A helical minibinder against a SnoaL-like protein

The target is a SnoaL-like protein from Micromonosporaceae: METLTADRLAIADVVNRYFMAIDSRDWDRLRGCFTDDVEGIYEGVRVAGGIDRIMAFFTGRSPVRFPLEIVDLRASMHFIGNHFAEVTGDRAVAQTYAQAHLIDRPATGPRMRTRGLRYLDELVRVDGRWLISRREHVLDWMRRDELLVAPAAAD

The starting design is a 68-residue minibinder: GLKERLTALAVDGMKDKLDEESLKEFASLFSKLVDANQEVLDEMDEEEIEAFYEDMFIELHFGYMGIF

Predicted structure:
């Protein structure tokens, strides 16, 4: 019971650290949430190549030239919702509900995307730490809104 | 041509996920993405184009939907 409670807290903490890292663009801390060979499935699309490939999409370091005028994400804020974890020895499965707010600055003015999403995660304990070994991202809904007040551009 | 072919593939990949107006917006953005990568695409064979298309689709899909 004590070990199970501690494990459930540590697993929820991994997801919270991921959200803090992605929203602050702390790529080293973000990488530390995952196994190197993590399997990513995003909206049914498998991302082969482990954490390096997933992070290439997040950081724009892929070989695709992606002009900012297409999508100009300036800020994000992810909020963890319901979380459940089931632990079996050094393996775990977890489900996390999240709401995310993404601020874009297209030429027409600032806008916000608000997303309801879930993570379906598998985790492994490595050297006393829980790491995400499989992550499935499921977007349940999204809306787009005009902003009356937006953060100042980060330069 | 190649741009029209790749854009049609991308639209087909999103047709069950987006409403009609969003799908038109996505198609327009994908066409611009092809334009931005035309010099690289011109140097590729068919197998390389297919692999590069998958990356282009993922980039726009993830960017448009805000996937992290």

The target's site combines helix residues such as Y18, R53 and F57, strand residues such as Y42, H78 and R115, and a loop stretch that includes P63 to I70. The binder meets it mainly with its second and third helices and its C-terminal tail. All structures and changes in binding described here are computed, and none has been confirmed by measurement. Mutations always refer to the binder, and each variant is compared with the working design, the best so far.

F68Q is predicted to improve binding greatly. The terminal phenylalanine lies among target I22, F58, L73, H78 and L102. Glutamine gives up some of these contacts but hydrogen-bonds to target S76, while its backbone bonds to Y18 as well as Y119. The pocket looks greasy yet appears to reward a polar partner. This variant becomes the working design.

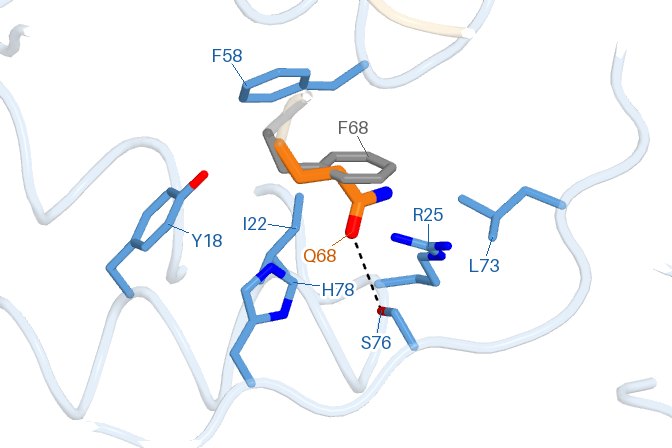
F68Q near target Y18, I22, S76 and H78, with the old side chain gray, the new one orange and target residues blue. Dashes in these pictures mark polar contacts in a single prediction; only those that persist from model to model count as bonds in the text.

L29K comes out far behind in the prediction. Like leucine, the second-helix lysine rests against target I70, and it adds a hydrogen bond to that residue's backbone. Several third-helix contacts disappear, but the local chemistry does not explain the setback.

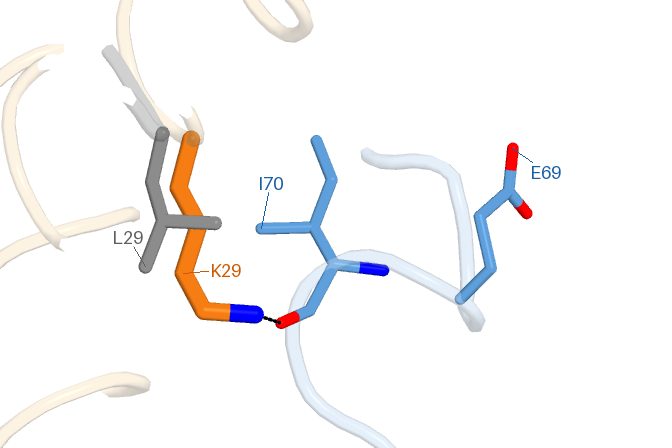
L29K beside target E69 and I70.

Together, K17I, L33Y, G63A and I67L are expected to reduce affinity sharply. Binder position 17 loses its hydrogen bond to the target E43 backbone, and position 67 leaves target H137. Where leucine 33 fits among target V64, F66 and I70, the larger tyrosine reaches only F66. The blame cannot be apportioned.

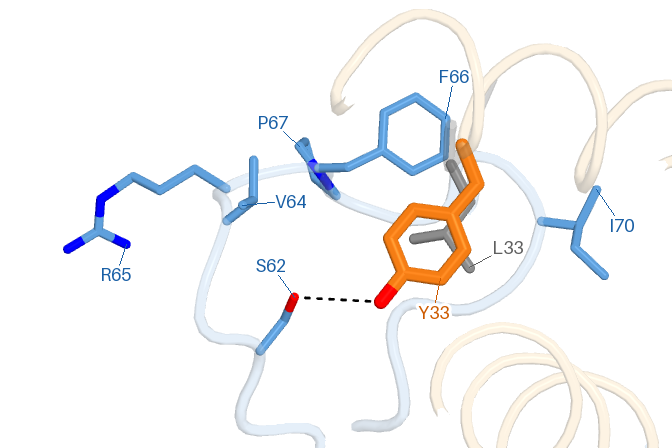
L33Y with target V64, F66 and I70.

E59A leaves predicted binding about the same and is not kept. Alanine in this third-helix position retains target F57 and F66 but loses V64 and the hydrogen bond to S62, so the carboxylate seems to offer little net benefit.

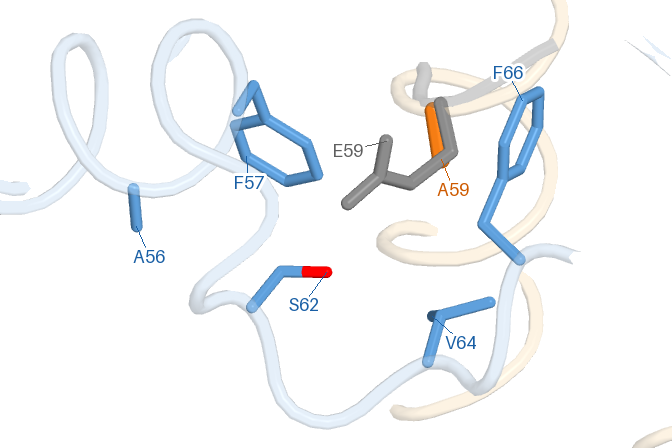
E59A with target F57, S62, V64 and F66.

The combination L29P, L33F, L60S and I67V is computed to be highly unfavorable. No reliable bound arrangement emerges, so new contacts cannot be read. Proline may disrupt the second helix, and serine removes a leucine that covers target F66, but neither effect is isolated.

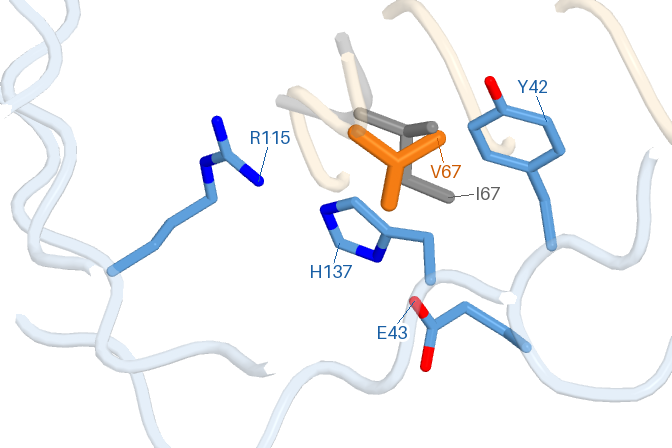
I67V with target Y42, E43, R115 and H137.

D55P is predicted to impair binding severely. The aspartate forms a salt bridge with target R53 and touches target F57, whereas proline meets only V64. Losing the charge and straining the third helix probably both matter.

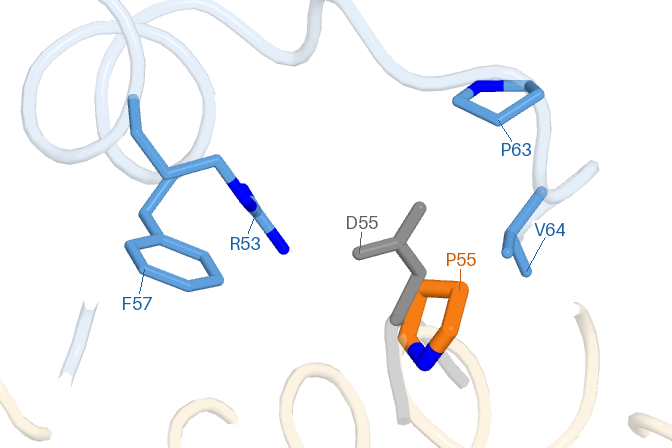
D55P with target R53, F57 and V64.

With E25F, expected affinity falls steeply. The second-helix glutamate pairs with target R144, and the phenylalanine finds no lasting partner, suggesting that this position calls for charge rather than hydrophobic bulk.

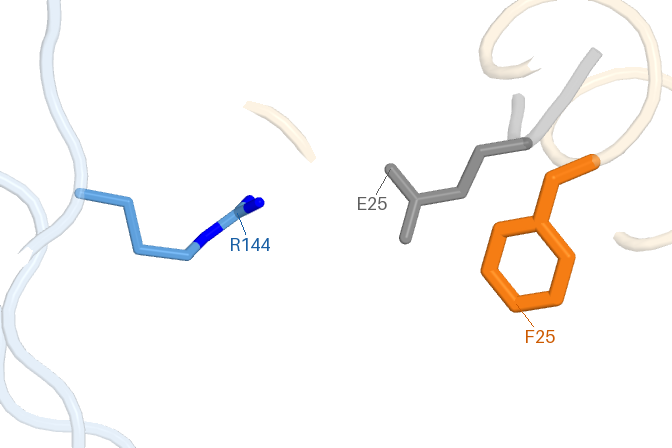
E25F and target R144.

F52W falls well behind in the prediction. Phenylalanine in the third helix lies against target P63 and V64, while tryptophan only grazes V64. The larger ring may shift the binder, since its L33 also loses V64 and its D19 replaces E25 as the partner of target R144.

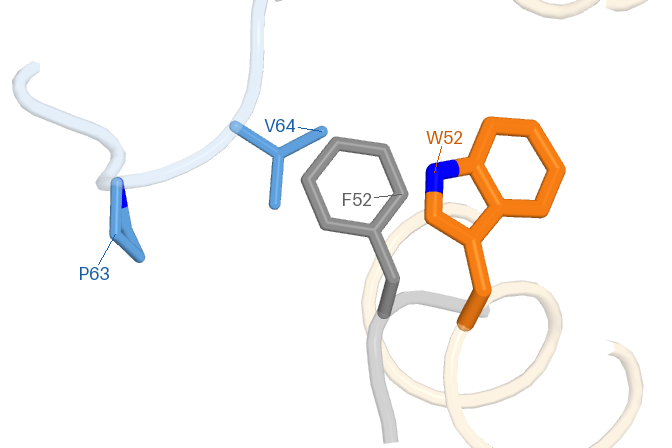
F52W beside target P63 and V64.

L9E, K17M, H61F and Q68R together are computed to be strongly unfavorable. Binder position 9 stays off the interface, methionine 17 loses target E43, and phenylalanine 61 gains target Y42. Arginine 68 forfeits the bond to target S76 and brings positive charge close to target R25, a plausible but unisolated cause.

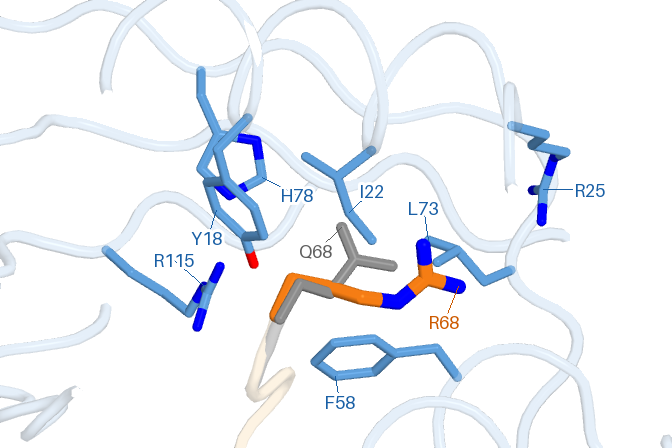
Q68R with target Y18, I22, R25 and H78.

F57K is expected to reduce affinity greatly. The binder's phenylalanine only brushes target V45, and lysine makes no persistent contact. Hydrogen bonds from binder K17 to target E43 and from binder G63 to target R113 also vanish, so the ring may help to hold the binder in shape.

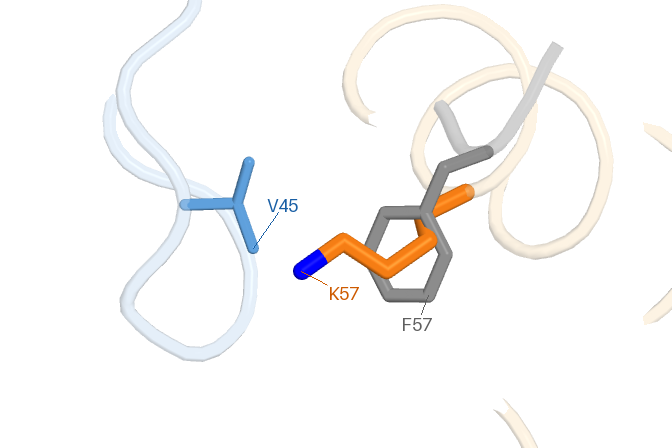
Binder mutation F57K near target V45.

For A36E, the prediction is a large loss of binding. The glutamate keeps alanine's contact with target P67 and gains a salt bridge to R65, but it also approaches target E69. Repulsion or crowding on this face of the second helix may outweigh the new ion pair.

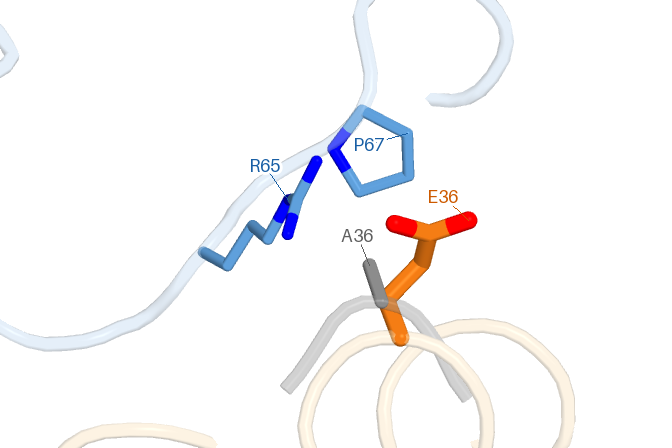
A36E with target R65 and P67.

K17M, E59A, H61F and G63A together are predicted to improve binding. Methionine 17 gives up the bond to target E43, and alanine 59 the bond to S62. Phenylalanine 61 adds target Y42 to its contacts with E43 and V45, while alanine 63 reaches target F66 and V71 and keeps its backbone bond to R113. Better nonpolar packing is a reasonable explanation, though no single mutation can be credited. E59A was neutral alone and the others appeared in losing combinations, so a group's result says little about each member. All four enter the working design.

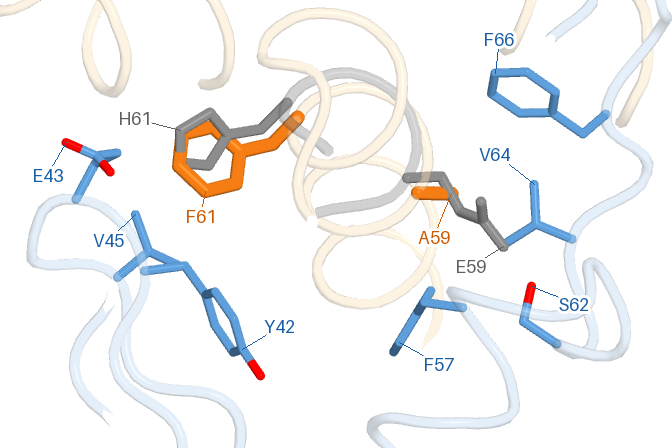
E59A and H61F with target Y42, E43, V45, F57 and F66.

K32R makes no clear difference to predicted affinity and is set aside. The second-helix lysine leans on target I70, and arginine only skims E69 and I70, suggesting a tolerant edge of the interface.

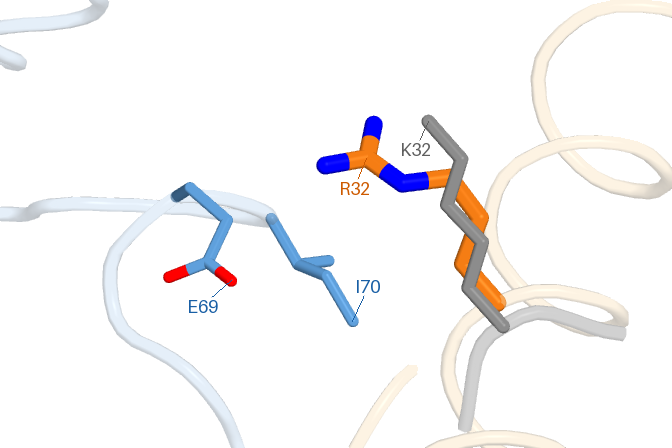
K32R near target E69 and I70.

N37A comes out behind in the prediction. The second-helix asparagine lies against target R65 and hydrogen-bonds to its backbone, and alanine does neither. Binder F52 and L60 also lose target P63 and F66, respectively, as though the asparagine steadies this loop against the binder.

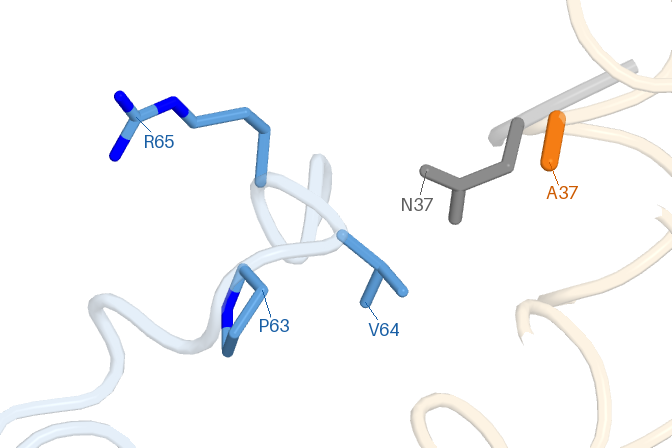
N37A with target P63, V64 and R65.

N37S, E54K, A59S and Q68L are jointly expected to reduce affinity by a wide margin. Serine 59 bonds to target S62 but loses the neighboring aromatic rings, serine 37 falls short of target R65, and lysine 54 abolishes a salt bridge with target R53. Leucine 68 gains target F58 but cannot replace glutamine's hydrogen bonds to R25 and S76. Any of these losses could contribute.

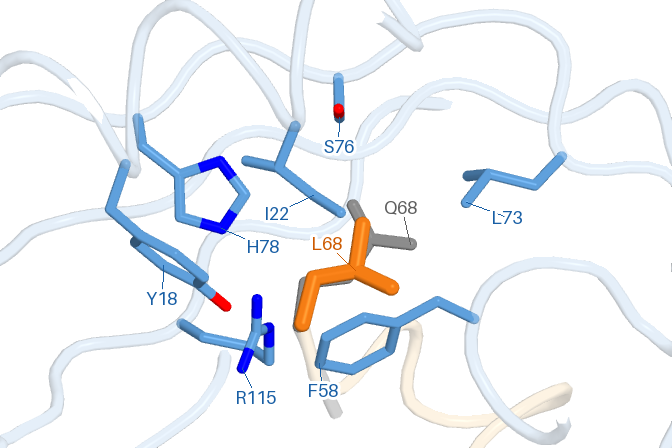
Q68L with target I22, F58, S76 and H78.

D45N is computed to be essentially neutral and is not adopted. Neither side chain in this binder loop engages the target.

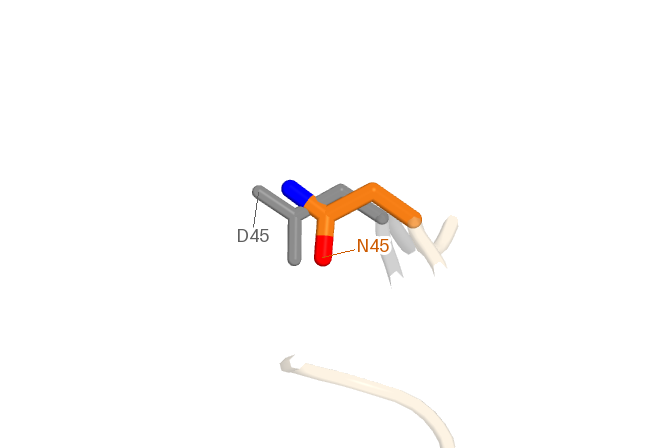
D45N, with no target residue close enough to be drawn.

I58M is predicted to impair binding. Both side chains touch target F57, but methionine exchanges V47 for V45, and the salt bridge from binder E54 to target R53 is lost. The branched isoleucine may seat the third helix better than a flexible chain does.

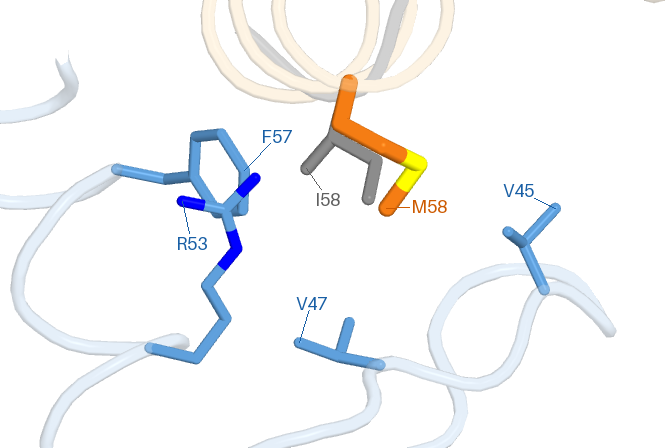
I58M with target V45, V47, R53 and F57.

The set L29M, F57H, L60K and G66L ends up far behind in the prediction. Methionine 29 retains target I70, histidine 57 meets target V45, and leucine 66 gains target Y42 and H137. Lysine 60, however, loses leucine's contact with target F66, which may contribute, although the four effects cannot be separated.

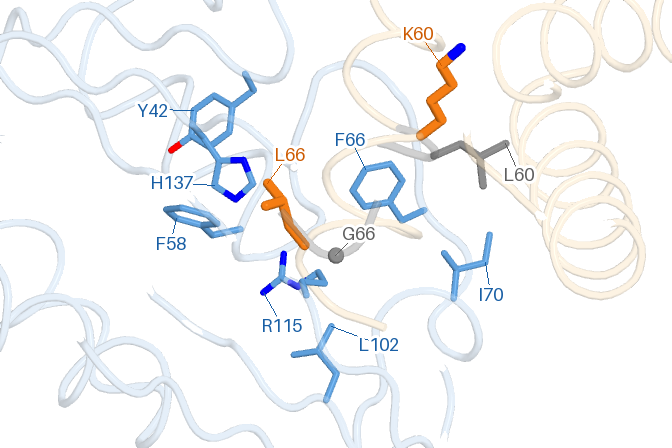
G66L and L60K with target Y42, F66, I70 and H137.

L29K, now made on the working design that includes K17M, E59A, H61F and G63A, is expected to enhance affinity. As before, lysine stays against target I70 and hydrogen-bonds to its backbone, but this time no contacts are lost elsewhere. The remodeled third helix may better tolerate the change, though the local contacts do not explain the reversal. The mutation is kept.

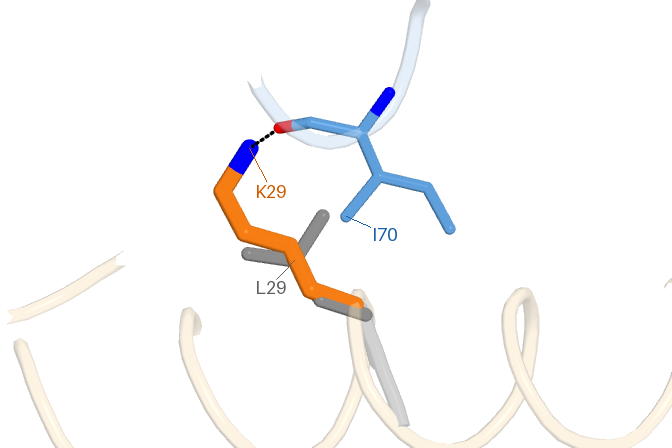
L29K beside target I70.

The best design overall carries K17M, L29K, E59A, H61F, G63A and F68Q. Its modeled interface is confident, and it is predicted to bind far better than the starting design.

Its sequence is: GLKERLTALAVDGMKDMLDEESLKEFASKFSKLVDANQEVLDEMDEEEIEAFYEDMFIALFFAYMGIQ

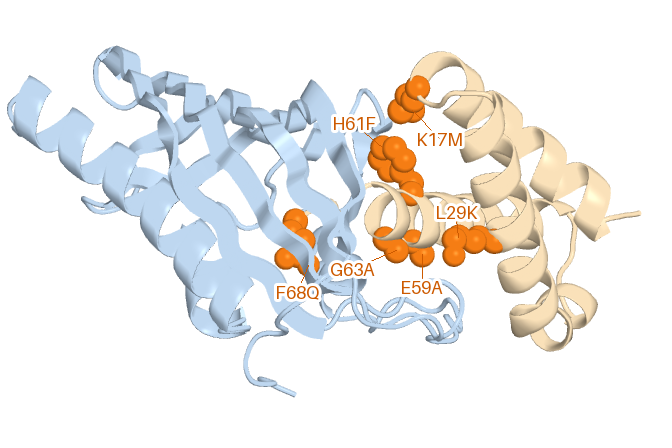
The final complex, with the target pale blue, the binder pale orange and side chains that differ from the start as orange spheres.

The predictions favor a nonpolar core bordered by well-placed polar groups. Target Y42, V45, V47 and F57 are covered by binder I58, F61 and F62, with binder F57 best left as phenylalanine. The target loop from P63 to V71 suits leucines at binder positions 33 and 60, phenylalanine at 52 and small side chains at 36, 59 and 63. Its backbone is engaged by binder N37 and by K29, which helps only in the later background. Acidic residues at binder positions 25, 54 and 55 pair with target R144 and R53, and the binder backbone from 63 to 66 bonds to target R113 and R115. At position 68, glutamine is favored for the pocket containing target S76.

The predictions argue against proline in the contacting helices, a larger ring at binder position 52, glutamate at 36, lysine at 57, methionine at 58, and removal of the polar groups at 25 and 37. With less certainty, they also discourage positive charge near target R25 or R53 and polar replacements for binder L60.